Student: The target is L-dopachrome isomerase from Marasmiineae.

Target sequence: MPTVEVKTNVKIDDVPAYILKLSKFSVETLSKPESYMNVIVSQNVPMSFNGTLDPAFQCTITSLGNINPDANVKYSAAFSKFFEETLKVPNDRGYITFIDPGRSHLGYQGTTFAELFGGKK

Starting nanobody: QVQLVESGGGSAQPGGSLRLSCAVSGSIDLVATAGWFRQAPGKQRELVARIIIRINRRNYADSVKGRFTISRDNGWNTVYLQSNSLKPEDSAVYYCNVEVAIDSLDDLEMYWGQGTQVTVSS

Modelled complex:
Amino acid sequence: MPTVEVKTNVKIDDVPAYILKLSKFSVETLSKPESYMNVIVSQNVPMSFNGTLDPAFQCTITSLGNINPDANVKYSAAFSKFFEETLKVPNDRGYITFIDPGRSHLGYQGTTFAELFGGKK
Amino acid sequence: QVQLVESGGGSAQPGGSLRLSCAVSGSIDLVATAGWFRQAPGKQRELVARIIIRINRRNYADSVKGRFTISRDNGWNTVYLQSNSLKPEDSAVYYCNVEVAIDSLDDLEMYWGQGTQVTVSS
């Protein structure tokens, strides 16, 4: 894992290309392998920020083991810069939510990460 | 740090059997899942069978249920695929796959074998 979900009221010309670009950026920024990276991009989503319909975003980053106050500051800076460059949305018109769900609250392969990690003899 | 060595591929007649083996070196305490995937020419790689080690749960692709059996050797880091009632449609390169749980990273890491060819005569 992680998952990276972005919603924006901005139109994206080539969504598949954008998804793959965001995936590679997220791998580098979160220091997680792309094999387990899940990226969702929703464009043209009706959205307000500060009572206006100007360009904005919502981003949710879910990741195990690397969500903490010091790292989140760095992630927020990197992802905000990425969105400003790619979506032309200022960094004060979107929130980035950071979630570490814990191993027992993350399902994969019909089980949880807690069960996958508990493979002691 | 994990190495996978596959064996047991080859040619078979329709209705025949092959037993594929995957020797996993490293540490069995770190392996979360082990499985077999296959890829035929012009097709995507697909899951054939997987075992979740801790809970000893096995999953199979619908196309192989009742014909293929995944197992492992307790005390030995070897994963097997017993492939019975083979069909020409089973012809593919078969890959061993393991997923290792890395406590210090709080994440999984994926490893693949080099692949072994299975060819079933038409």

Tutor: All structures and outcomes here are computed predictions about the interface, not measurements.

Student: With each chain numbered sequentially, L108T replaces the binder's CDR3 Leu108, which nestles against target Tyr36, Tyr108, Phe113 and Phe117. Does this candidate improve predicted binding?

Tutor: No, it is a large regression. No reliable pose emerges. Threonine is probably too small and polar for this aromatic pocket.

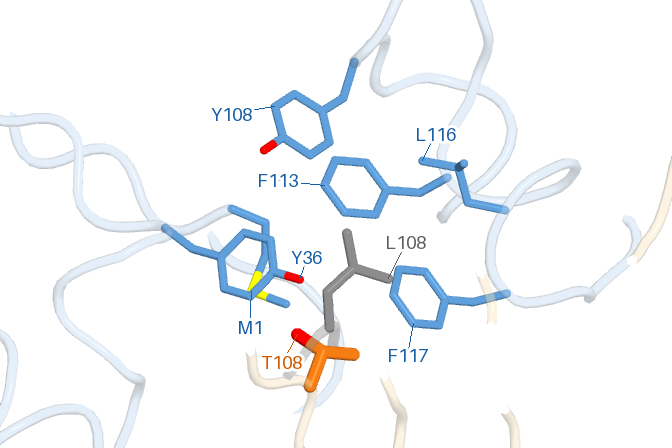
L108T beside target Tyr36, Tyr108, Phe113 and Phe117, with the old side chain gray, the new one orange and target residues blue. The close-ups each come from a single predicted structure, whose polar contacts are dashed; the text follows the consensus of the predictions, so the two can differ.

Student: In CDR2, Arg54 rests against target Glu115 and Gly118. Does R54Y weaken modelled binding?

Tutor: Yes, severely. The binder cannot be placed with confidence. A rigid, neutral ring may be a poor replacement for a flexible positive chain beside the target's acidic Glu115.

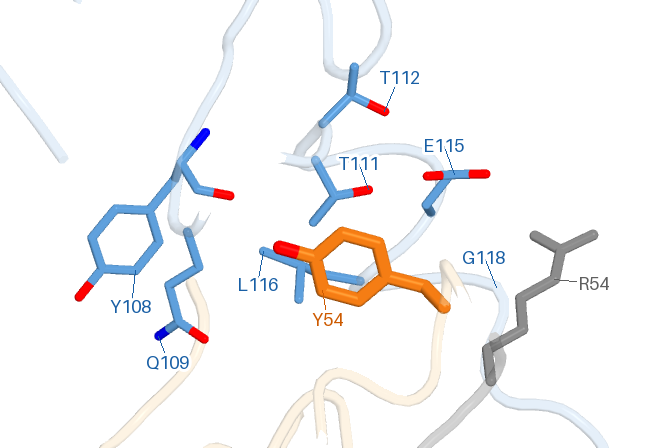
R54Y overlaid on the earlier pose, near target Glu115 and Gly118.

Student: L108M puts methionine where leucine meets those aromatic rings. Would it be expected to bind weaker than the baseline, or stronger?

Tutor: Stronger, most likely, so it becomes the baseline. Met108 keeps target Tyr36, Phe113 and Phe117, trading Tyr108 for Met1. Among other changes, binder Arg54 gains a salt bridge to target Glu115. An unbranched, flexible chain may fit the pocket more comfortably.

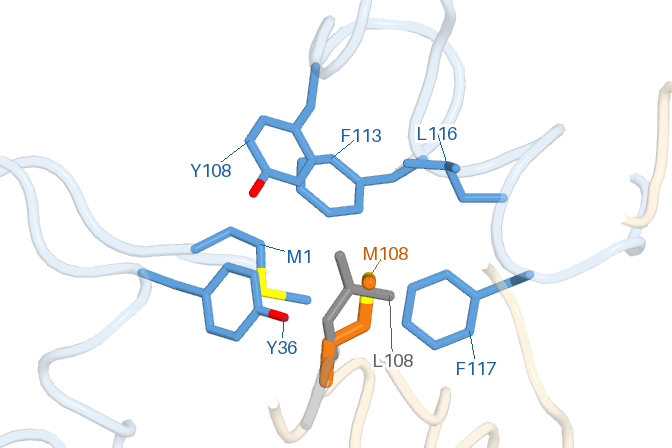
L108M among target Met1, Tyr36, Phe113 and Phe117.

Student: In CDR3, Asp106 forms a salt bridge with target Arg103, touches Leu64 and Gly65, and bonds through its backbone to Lys32. Binder Met110 leans on target Tyr36. Can you tell me whether D106A with M110W improves predicted affinity?

Tutor: No, it drops. Trp110 adds a hydrogen bond to target Tyr36, but Ala106 lacks the salt bridge, and binder Glu99 loses its bond to target Tyr108. Those losses may outweigh the gain, though neither substitution is isolated.

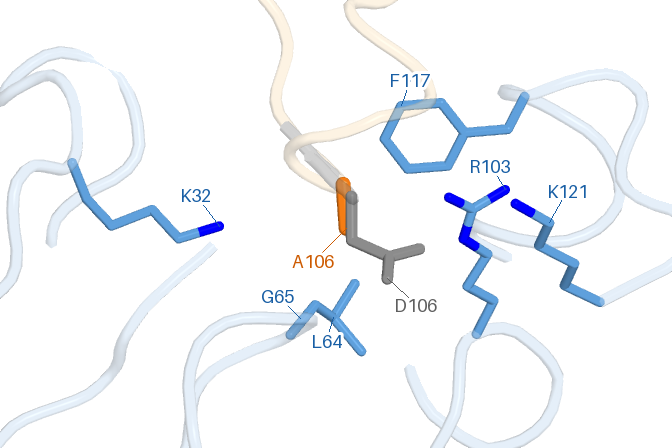
D106A near target Lys32, Leu64, Gly65 and Arg103.

Student: CDR2's Arg50 touches target Gln109, while CDR3's Glu99 hydrogen-bonds to target Tyr36, Tyr108 and Gln109. Should R50Y with E99N be considered a gain-of-binding candidate?

Tutor: No, it is predicted to lose heavily, with no trustworthy pose. Shorter, neutral asparagine may fail to sustain glutamate's bonds, but Tyr50 could also be responsible.

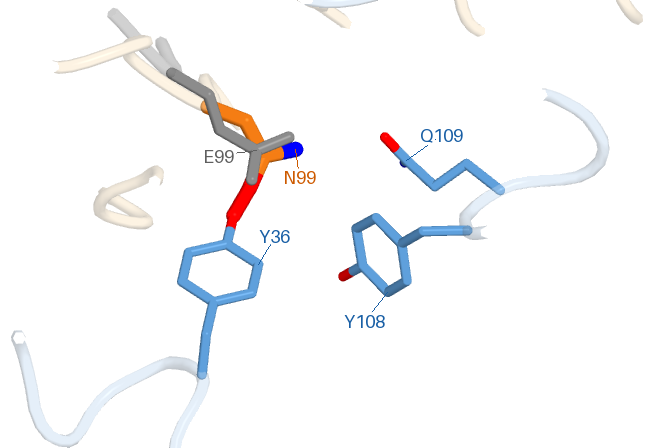
E99N beside target Tyr36, Tyr108 and Gln109.

Student: CDR1's Ala32 grazes target Leu116, and CDR3's Ala101 meets target Phe117. Does A32Y with A101I represent an improvement in computed binding?

Tutor: No, a large regression. Tyr32 hydrogen-bonds to target Gln109, and both new side chains touch Phe117. However, the pose shifts, breaking binder Arg54's salt bridge and binder Arg57's bond to target Gly110. The added bulk may displace the binder.

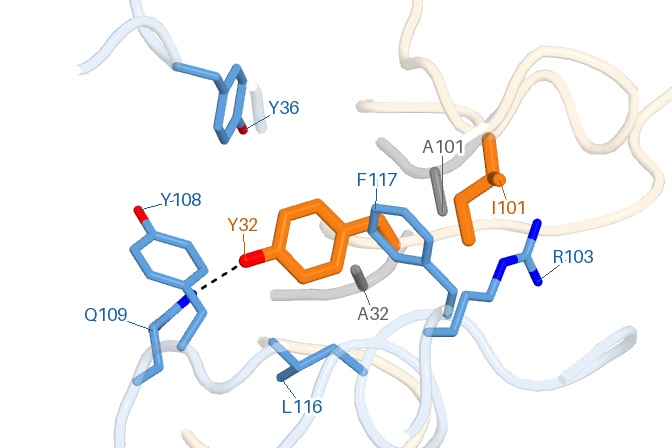
A32Y and A101I near target Gln109, Leu116 and Phe117.

Student: CDR1's Val31 has no consistent target contact, while CDR3's Asp107 pairs with target Lys32 and touches Pro33. Does V31I with D107Q weaken predicted binding?

Tutor: No, it strengthens it, and both substitutions join the baseline. Ile31 still has no lasting contact, Gln107 keeps target Pro33 without the salt bridge, and binder Met108 reaches target Leu116. These contacts do not clearly explain the gain or show which substitution supplies it.

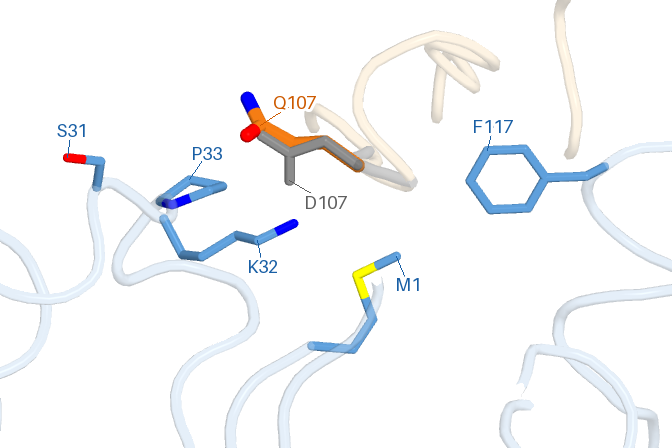
D107Q beside target Lys32 and Pro33.

Student: CDR3's Leu105 hydrogen-bonds through its backbone to target Lys32. Would L105I bind weaker than the baseline, or stronger?

Tutor: Probably neither; the predictions are roughly equal, so the baseline keeps leucine. Ile105 makes the same bond, which presumably depends little on the side chain.

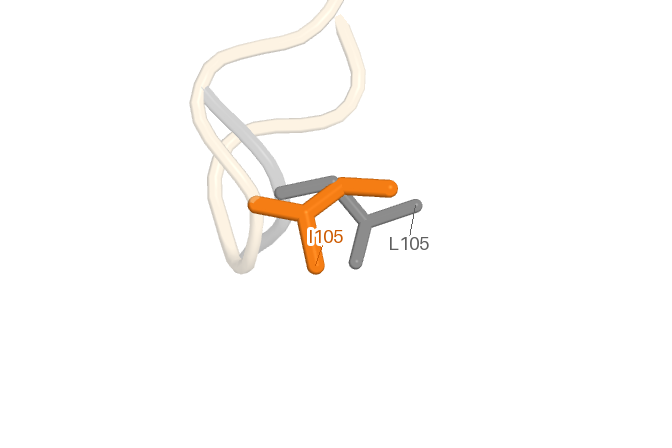
L105I, with no target residue near enough to draw.

Student: Binder Ala101 touches target Phe117, and binder Gln107 touches target Pro33. Can you say whether A101F with Q107Y improves modelled affinity?

Tutor: No, it drops sharply. Both rings keep those partners, and Phe101 adds target Arg103, but binder Leu30, Ala32 and Arg57 lose contacts. Crowding at 101 would fit both this and the Ile101 candidate, although each carries another substitution.

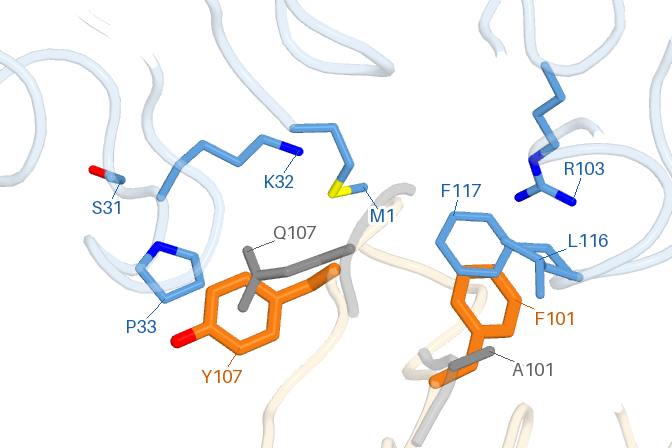
Q107Y and A101F near target Pro33, Arg103 and Phe117.

Student: Q107D with M108L restores the starting residues where Gln107 meets target Pro33 and Met108 meets target Met1, Tyr36, Phe113, Leu116 and Phe117. Should this count as a predicted gain in binding?

Tutor: No, it is a large loss. Asp107 regains its salt bridge to target Lys32, and Leu108 its original aromatic partners. Ile31 remains, which suggests that the earlier gains depend on Gln107, Met108 or both.

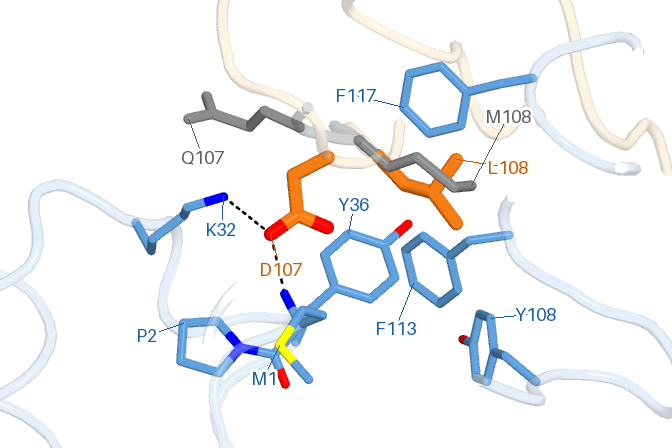
M108L and Q107D among target Met1, Lys32, Tyr36 and Phe113.

Student: CDR1's Leu30 lies against target Phe117, and binder Leu105 has its backbone bond to target Lys32. Does L30W with L105I improve computed binding?

Tutor: Yes, it does, and both carry forward. Trp30 covers target Phe117 and Gly118 and hydrogen-bonds to Leu116's backbone. Binder Arg54 and Asp103 also gain bonds to the backbone of that stretch, while Ile105 keeps its bond. Since L105I alone is neutral, tryptophan probably supplies the gain, offering both a broad ring and a hydrogen-bond donor.

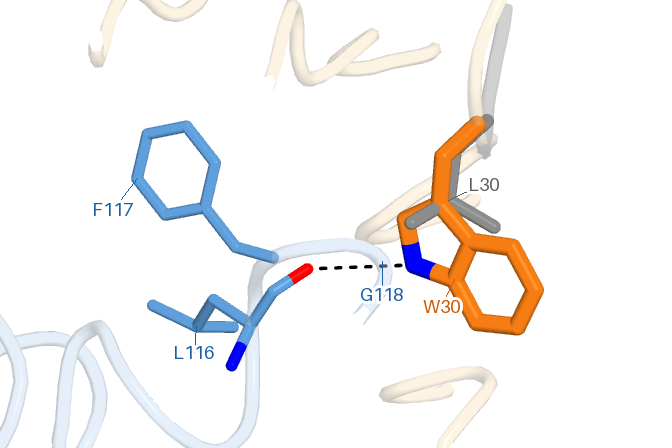
L30W beside target Leu116, Phe117 and Gly118.

Student: CDR3's Asp103 pairs with target Arg103, touches Phe117 and bonds to the Gly118 and Gly119 backbone. Binder Met108 sits against target Tyr36, Phe113 and Phe117. Does D103E with M108L weaken predicted binding?

Tutor: Yes, it does. Glu103 keeps the salt bridge but loses the bond to target Gly119, while Leu108 adds target Met1 and Tyr108. Glutamate's extra length or leucine's branching could impair the fit.

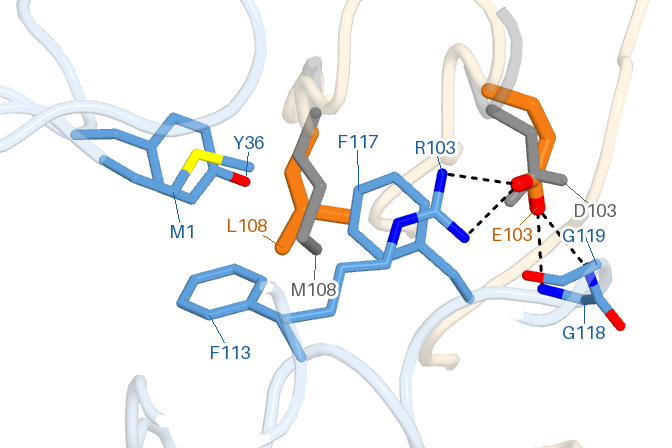
D103E and M108L near target Tyr36, Arg103, Phe117 and Gly119.

Student: Binder Arg54 now hydrogen-bonds to the backbone of target Glu115, Phe117 and Gly118. Would R54Y be expected to bind weaker than this baseline, or stronger?

Tutor: Much weaker, most likely, again without a dependable pose. Tyrosine presumably cannot reproduce arginine's charge and spread of hydrogen-bond donors.

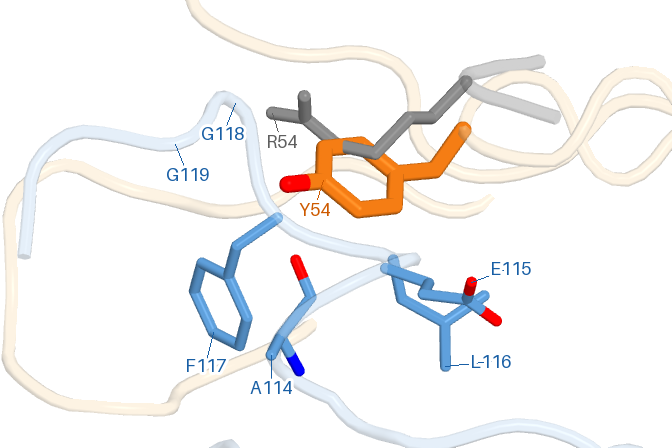
R54Y overlaid on the earlier pose, beside target Glu115, Phe117 and Gly118.

Student: Binder Gln107 still touches target Pro33, and Met108 occupies the aromatic pocket. Should Q107D with M108F be considered a gain-of-binding candidate?

Tutor: No, predicted binding falls steeply. Asp107 pairs with target Lys32 and Phe108 adds target Tyr108 and Leu116, yet binder Trp30, Arg54 and Asp103 lose interactions. The rigid ring may disturb the surrounding fit, or aspartate may cost more to strip of water than its salt bridge repays.

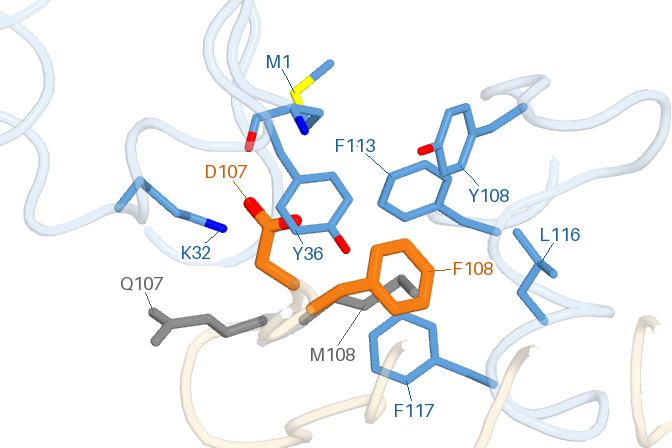
M108F and Q107D among target Lys32, Tyr36, Tyr108 and Phe117.

Student: Binder Arg50 rests on target Gln109, and CDR3's Ile102 only brushes target Phe117. Does R50F with I102M represent an improvement in modelled binding?

Tutor: No, a regression. Phe50 makes no persistent contact, Met102 remains marginal, and binder Ile105 loses its bond to target Lys32. Losing arginine's polar reach is a plausible cause, though it is not isolated.

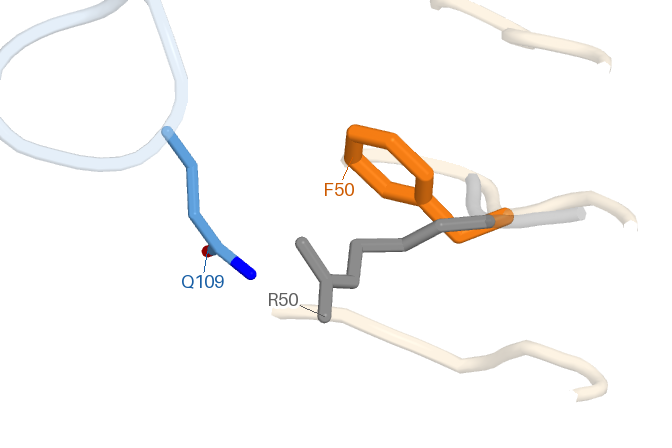
R50F near target Gln109.

Student: Which design comes out best overall?

Tutor: The one carrying L30W, V31I, L105I, D107Q and L108M. It is predicted to bind far better than the start, with a confidently modelled interface.

Final nanobody: QVQLVESGGGSAQPGGSLRLSCAVSGSIDWIATAGWFRQAPGKQRELVARIIIRINRRNYADSVKGRFTISRDNGWNTVYLQSNSLKPEDSAVYYCNVEVAIDSIDQMEMYWGQGTQVTVSS

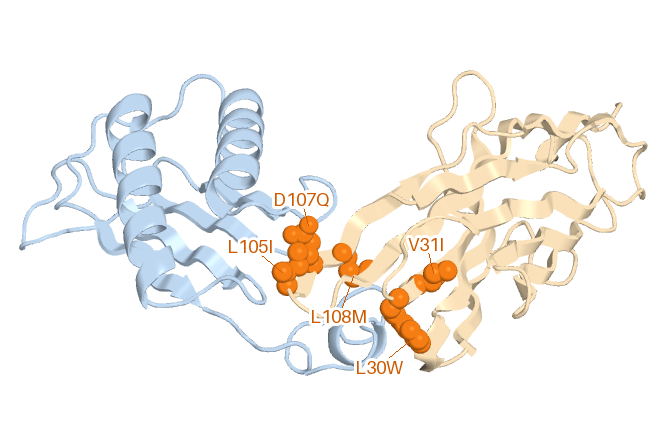
The final complex, with the target pale blue, the binder pale orange and side chains that differ from the start as orange spheres.

Student: What does this target want from a binder?

Tutor: The predictions favor flexible, hydrophobic methionine at binder position 108, against target Tyr36, Phe113 and Phe117. Along the target's Glu115 to Gly119 stretch, they favor side chains that both pack and bond to backbone: Trp30, Arg54 and Asp103.

They also support keeping binder Glu99 for its hydrogen bonds to target Tyr36, Tyr108 and Gln109, the acids at 103 and 106 facing target Arg103, Arg50 beside target Gln109, and neutral Gln107 against target Pro33, although that evidence comes from paired substitutions. Binder position 105 accepts leucine or isoleucine.

The clearest things to avoid in the binder are threonine at 108 and tyrosine at 54. More tentatively, the predictions favor leaving Ala32 and Ala101 small and keeping rings out of 108, since extra local contacts there come with losses elsewhere.